Target, regulatory protein RecX from Actinomycetota: MSDDAYEAALRALHHRDRTELEIEEQLRARGFSDDDCSRALETLRRTGLVDDERFARSRASSLSERGAGNTLIRARLAEAGVASDLVDGALDAVEEEVARARRIVERRGASPKTARYLYGKGFSDEAIRTVIAEDDSGELG

Starting minibinder: QSNLTPQEEAERLFHLLKEGFEQNGLEASDLELAMIAYDLVKAGGSANSSVVAVVLKKEKEKAAQ

Predicted complex (target, then binder):
């Protein structure tokens, strides 16, 4: 059994990218002291092996590609311990929520069923109302 | 003057390996290089050019096969 917090963190990162909070939680769950955790995280930060901004951008991009709206993306990043300014930065890098919602409405039609679908995918109320109203009003004509 | 801890030694070796891989056109992720560096320091290796040269030689031989 390894007694080295840094090695344990490297193994956790081997499975997938992680936030500082996620690494800290795993190290504490294994019984490492606060000093051991801090020392490991310091090196991980300095080397870029842990980078909450990189994590946020990658996770937001992946969730967006799988059809998640911004409300869900914010919740998932917050659960992982990503600071709100980094969450904002990650969302700025993905396609605008309204544009993503609009493509879904174009495929599925502007209906209460589609609005419920968008809500279930975590799209904001404002984005849903916008794209349903646009299609219903016949914006182009 | 304090000596480097194993973790600090591994960090130094990581940077040296990263530079060496880049200069030699070898590909490895930062995590892979960090794990190699840590394993070498744990086995008694030091962060120096001789250790880097050994790693680079082995990786070049692997890439040629």
């Amino acid at each position: 059994m390894s007694d080295d917090a840094y090695e344990a963190a490297l193994r956790a990162l081997h499975h997938r990218d992680r936030t500082e909070l996620e690494i800290e939680e795993q190290l504490r769950a294994r019984g490492f002291s606060d000093d051991d955790c801090s020392r490991a995280l310091e090196t991980l930060r300095r080397t870029g092996l842990v980078d909450d901004e990189r994590f946020a951008r990658s996770r937001a991009s992946s969730l967006s590609e799988r059809g998640a709206g911004n409300t869900l993306i914010r919740a998932r990043l917050a659960e992982a311990g990503v600071a709100s300014d980094l969450v904002d930065g990650a969302l700025d890098a993905v396609e605008e929520e309204v544009a993503r919602a609009r493509r879904i409405v174009e495929r599925r039609g502007a209906s209460p069923k589609t609005a419920r679908y968008l809500y279930g995918k975590g799209f904001s109320d404002e984005a849903i109302r916008t794209v349903i109203a646009e299609d219903d009003s016949g914006e182009l004509g | 003057q304090s000596n480097l801890t194993p973790q600090e030694e591994a960090e130094r070796l990581f940077h040296l390996l990263k530079e060496g891989f880049e200069q030699n056109g070898l590909e490895a992720s930062d995590l892979e290089l960090a794990m190699i560096a840590y394993d070498l320091v744990k086995a008694g290796g030091s962060a120096n050019s001789s250790v880097v040269a050994v790693v680079l030689k082995k990786e070049k031989e692997k890439a040629a096969q």

All structures and binding changes were computed, and none was confirmed by measurement.

## Candidate 1: H15→Y

H15, in the binder's first helix, only grazed target T47. H15→Y was predicted to benefit binding, and this became the best design so far. Tyrosine packed against T47 and hydrogen-bonded to the target's R46 backbone, probably thanks to its longer reach. Binder Y38 also gained a hydrogen bond to target E7.

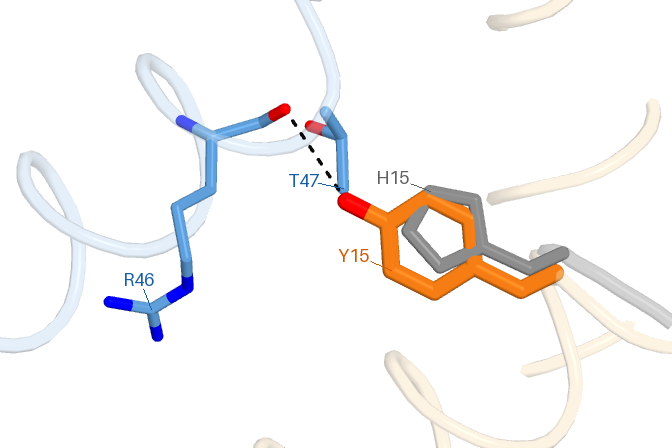
H15→Y beside target R46 and T47, with the old side chain gray, the new one orange and target residues blue. Here and below, any dashes link polar atoms that lie close in one sampled model; the description keeps to bonds found in a majority of the models.

## Candidate 2: A34→I

A34, in the binder's second helix, rested against target L49. With A34→I, the binder was expected to bind far less readily. No reliable pose emerged, perhaps because the branched side chain needed more room than the site offered.

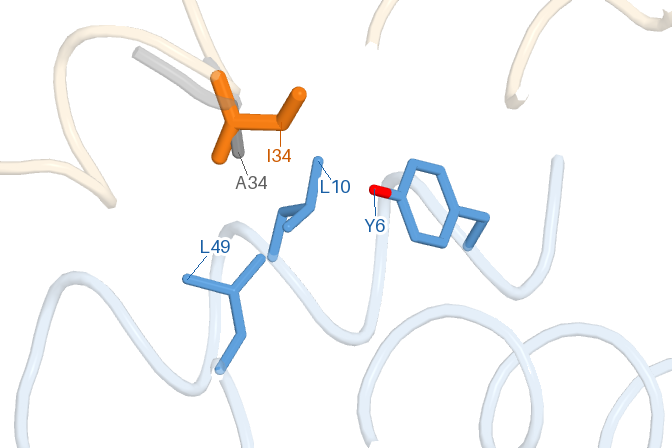
A34→I with target Y6, L10 and L49.

## Candidate 3: Q7→F

Binder Q7, in helix 1, packed against target Y6 and T43 and hydrogen-bonded to T43 and the R39 backbone. Q7→F gave a likely much poorer binder. Phenylalanine touched Y6 and R39 but made neither hydrogen bond, and binder Y38 lost its contact with target L10 and its bond to E7. The rigid ring may have unsettled the wider interface.

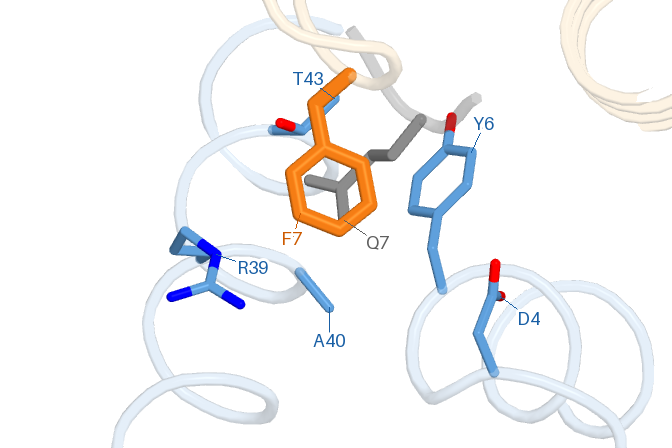
Q7→F with target Y6, R39 and T43.

## Candidate 4: E8→I

Binder E8, in helix 1, had no stable contact with the target. The E8→I variant was predicted to engage far more weakly than the best design so far. Isoleucine made no lasting contact either. Binder Y38 lost its hydrogen bond to target E7, but the contacts offered little explanation for so large a drop.

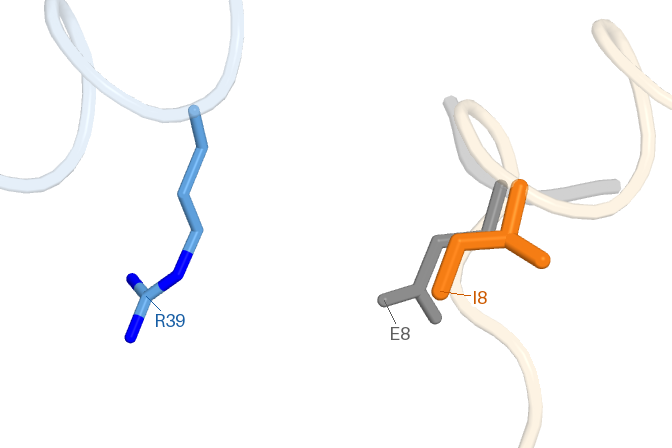
E8→I with target R39.

## Candidate 5: Y38→N

Binder Y38, in helix 2, lay against target D4, Y6, E7 and L10, hydrogen-bonding to both acidic residues. The Y38→N variant performed far worse in the prediction. It could not be placed with confidence; asparagine was presumably too short to cover the ring's footprint.

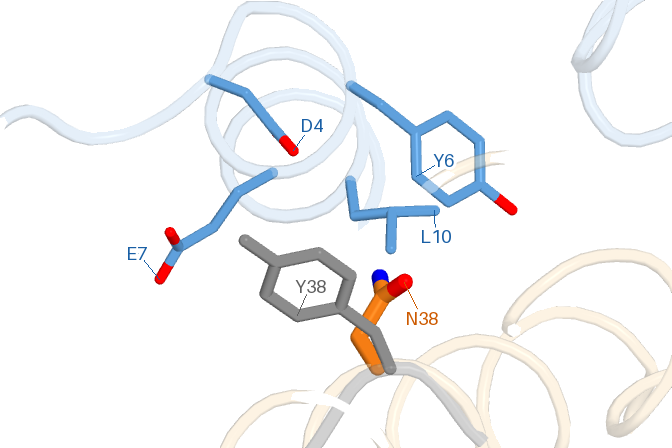
Y38→N, overlaid on the earlier design's pose, with target D4, Y6, E7 and L10.

## Candidate 6: Y38→E

This replacement put an acid where the binder's tyrosine had bonded to target D4 and E7. Y38→E was predicted to be strongly detrimental. Glutamate touched E7 and L10, the pose shifted, and binder A34 left target L49. Repulsion from nearby E7 probably compounded the loss of the ring.

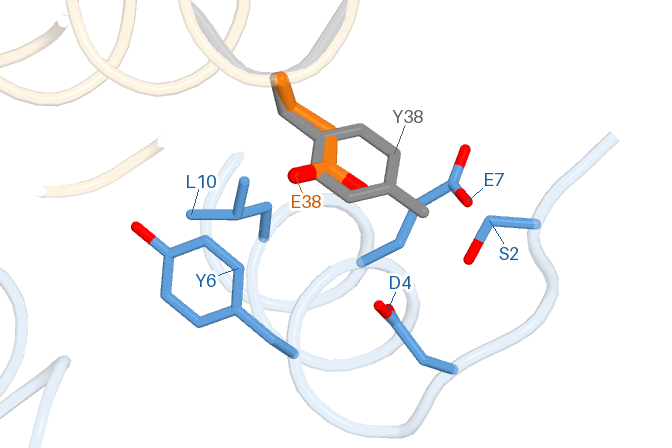
Y38→E with target D4, Y6, E7 and L10.

## Candidate 7: F14→T

Binder F14, in helix 1, packed against target T47. With F14→T, the binder was expected to bind much less readily. Threonine made no stable contact, and binder Y15 lost its backbone bond to target R46 while binder A34 lost target L49. The large ring may have braced its neighbors as well as covering T47.

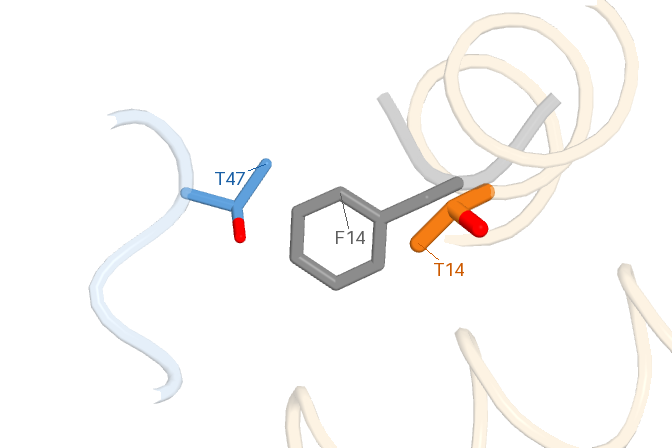
F14→T with target T47.

## Candidate 8: Y38→T

Threonine kept a hydroxyl at binder position 38, where tyrosine had spanned target D4, Y6, E7 and L10. Y38→T gave a likely far poorer binder. Of that patch, T38 reached only E7. A hydroxyl on so short a side chain apparently could not stand in for tyrosine.

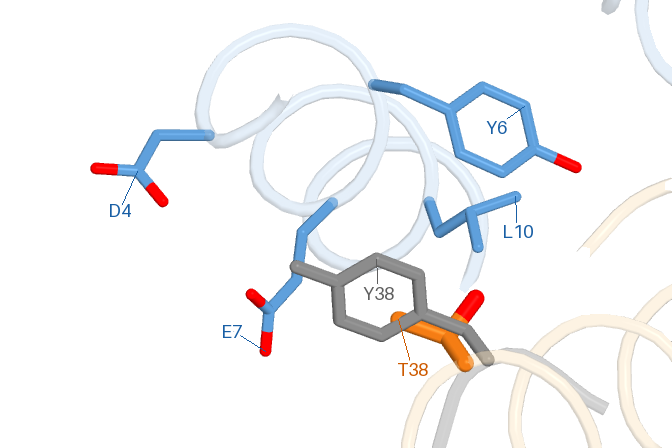
Y38→T with target D4, Y6, E7 and L10.

## Candidate 9: E11→Q

Binder E11, in helix 1, formed a salt bridge with target R46 and packed against T43 and T47. The E11→Q variant was modelled as engaging far more weakly. No dependable pose was found. Since glutamine keeps nearly the same shape, the missing negative charge was the likely cause.

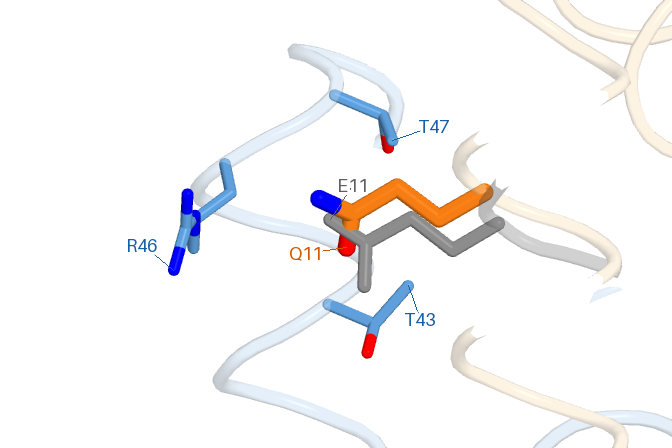
E11→Q with target T43, R46 and T47.

## Candidate 10: Y38→R

This replacement brought a positive charge to binder position 38, whose tyrosine had hydrogen-bonded to target D4 and E7. The Y38→R variant was predicted to perform worse, though by less than the other replacements there. Arginine formed salt bridges with both acids and packed against target Y6, E7 and L10. Its length and charge probably compensated only partly for the flat aromatic surface.

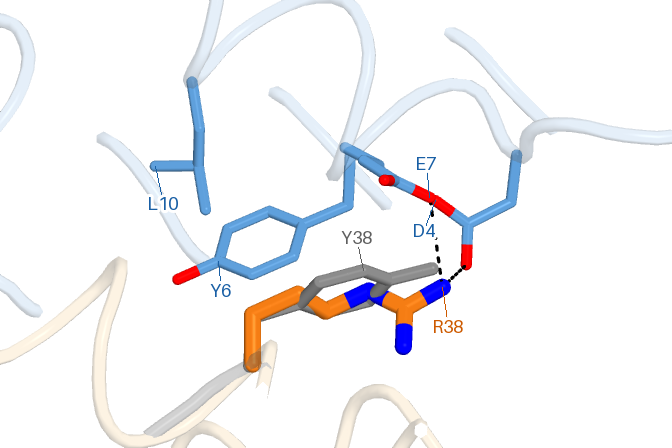
Y38→R with target D4, Y6, E7 and L10.

## Candidate 11: L31→I

Binder L31, in helix 2, touched target L13, H14 and L49. L31→I was predicted to be beneficial and joined H15→Y in the best design so far. Isoleucine kept those contacts and added target L10, suggesting that its branching suited this largely hydrophobic patch. Binder Y38 lost its hydrogen bond to target E7, which thus appeared dispensable.

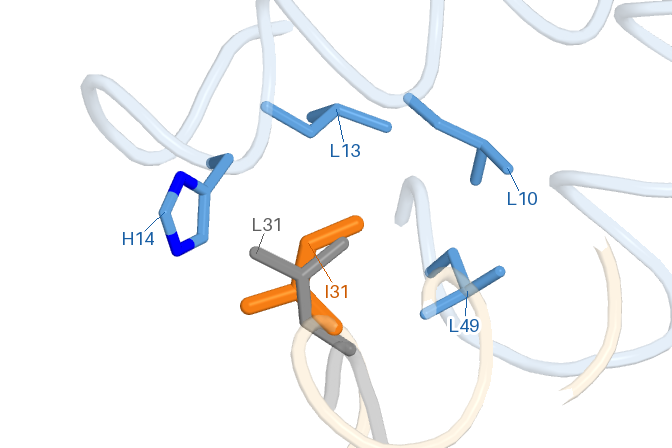
L31→I with target L10, L13, H14 and L49.

## Candidate 12: D30→N

Binder D30, in helix 2, just brushed target L49. With D30→N, the binder was expected to bind about as before, and the replacement was not kept. Asparagine made the same marginal contact, so charge seemed to matter little here.

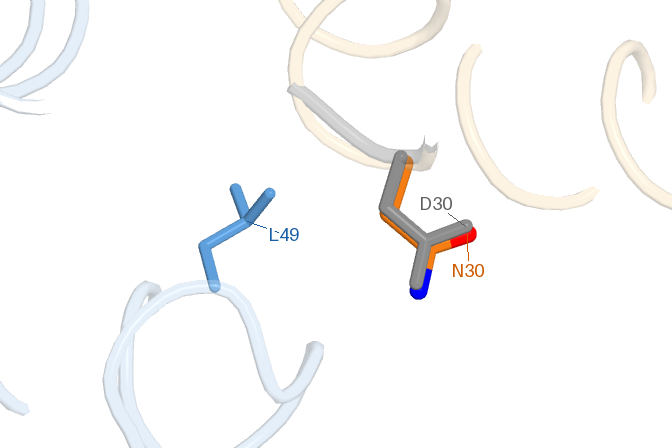
D30→N with target L49.

## Candidate 13: Q7→H

Histidine replaced the binder glutamine that had packed against target Y6 and bonded to T43 and the R39 backbone. Q7→H gave a likely poorer binder than the best design so far. It touched all three residues and kept the T43 hydrogen bond, but lost the backbone one. As with phenylalanine, a ring may have fitted awkwardly.

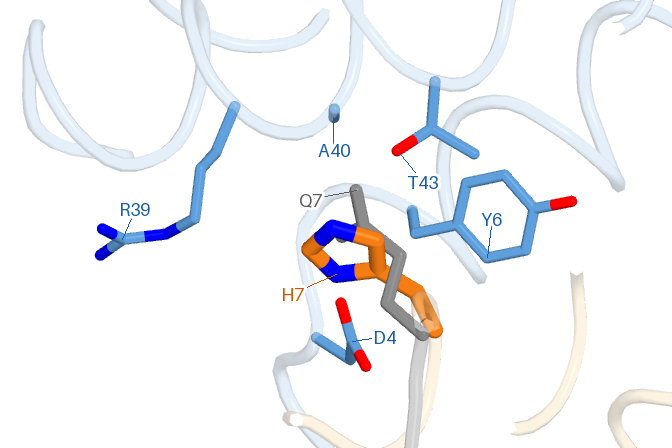
Q7→H with target Y6, R39 and T43.

## Candidate 14: I31→W

Binder I31 sat against target L10, L13, H14 and L49. The I31→W variant was predicted to engage about as strongly, and isoleucine stayed. Tryptophan packed against L13 and H14 and hydrogen-bonded to the L10 backbone, but no longer touched L49; binder M35 also lost target H14. The gains and losses plausibly cancelled.

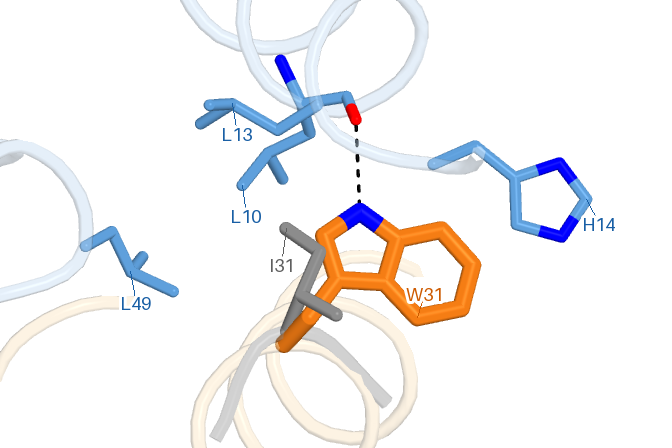
I31→W with target L10, L13, H14 and L49.

## Candidate 15: F14→V

Valine offered a smaller hydrophobic group where binder F14 had covered target T47. The F14→V variant performed far worse in the prediction. Like threonine, valine made no lasting contact, and the backbone bonds from binder Q7 and Y15 to target R39 and R46 disappeared. Hydrophobicity without reach seemed insufficient.

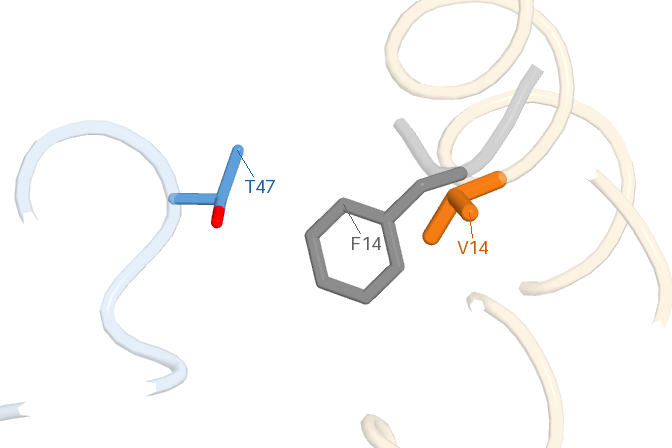
F14→V with target T47.

## Candidate 16: Q7→M

The binder still carried Q7, packed against target Y6 and hydrogen-bonded to T43 and the R39 backbone. Q7→M was predicted to benefit binding and was carried into the best design so far. Methionine packed against Y6 and R39 without either hydrogen bond. Binder A34 gained target L10 as binder I31 lost it, and binder Y15 lost its bond to target R46. A flexible nonpolar chain may have settled in where rings could not, though the contacts alone did not explain the gain.

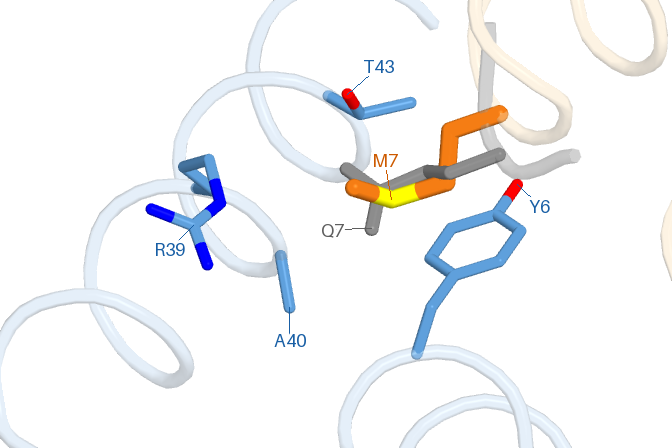
Q7→M with target Y6, R39 and T43.

## Candidate 17: K42→R

Binder K42, in helix 2, formed a salt bridge with target E7. K42→R was predicted to be neutral, and lysine was retained. Arginine kept the bridge and added packing against E7, suggesting that either positive side chain served.

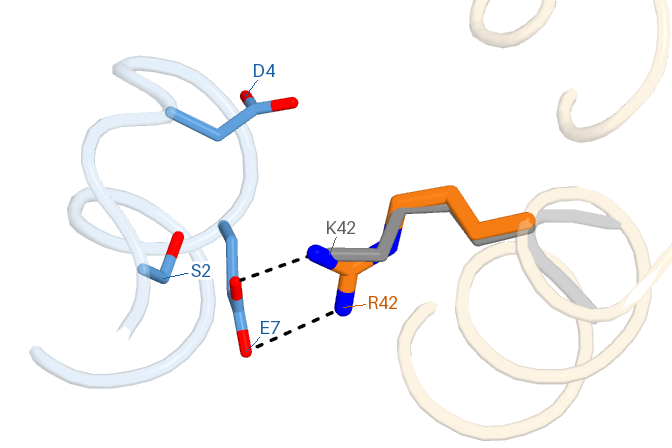
K42→R with target D4 and E7.

## The resulting design

The best design overall carried Q7→M/H15→Y/L31→I. It was predicted to bind far better than the start, with a confidently modelled interface.

Final sequence: QSNLTPMEEAERLFYLLKEGFEQNGLEASDIELAMIAYDLVKAGGSANSSVVAVVLKKEKEKAAQ

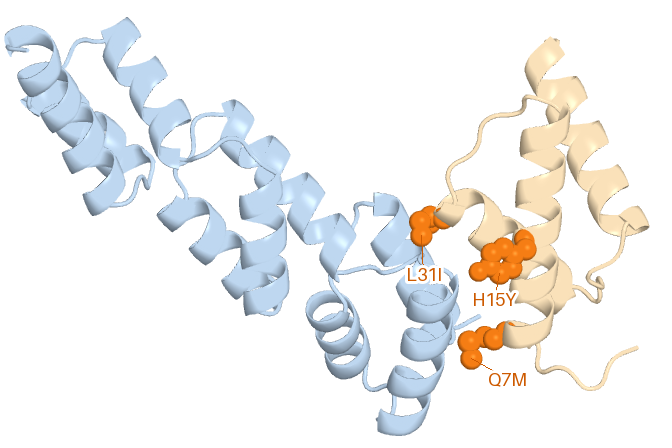
The final complex, with the target pale blue, the binder pale orange and the side chains changed from the start as orange spheres.

## What the predictions favored

On binder helix 1, the predictions favored an acid at 11 to pair with target R46, and large aromatics at 14 and 15 against target T47. At binder position 7, beside target Y6 and R39, flexible methionine did best and both rings did worse than glutamine.

On binder helix 2, they favored isoleucine or tryptophan at 31 against target L13 and H14, and small alanine at 34 against target L10 and L49. Binder M35, never varied, also covered target L10 and H14. Tyrosine at 38 outperformed every alternative tried over target D4, Y6 and E7, while either lysine or arginine at 42 suited target E7.

The changes to avoid were neutralizing binder E11, shrinking F14 or Y38, placing an acid at 38 and crowding A34 with isoleucine. Isoleucine at binder position 8 was also strongly disfavored, although that site made no stable contact with the target.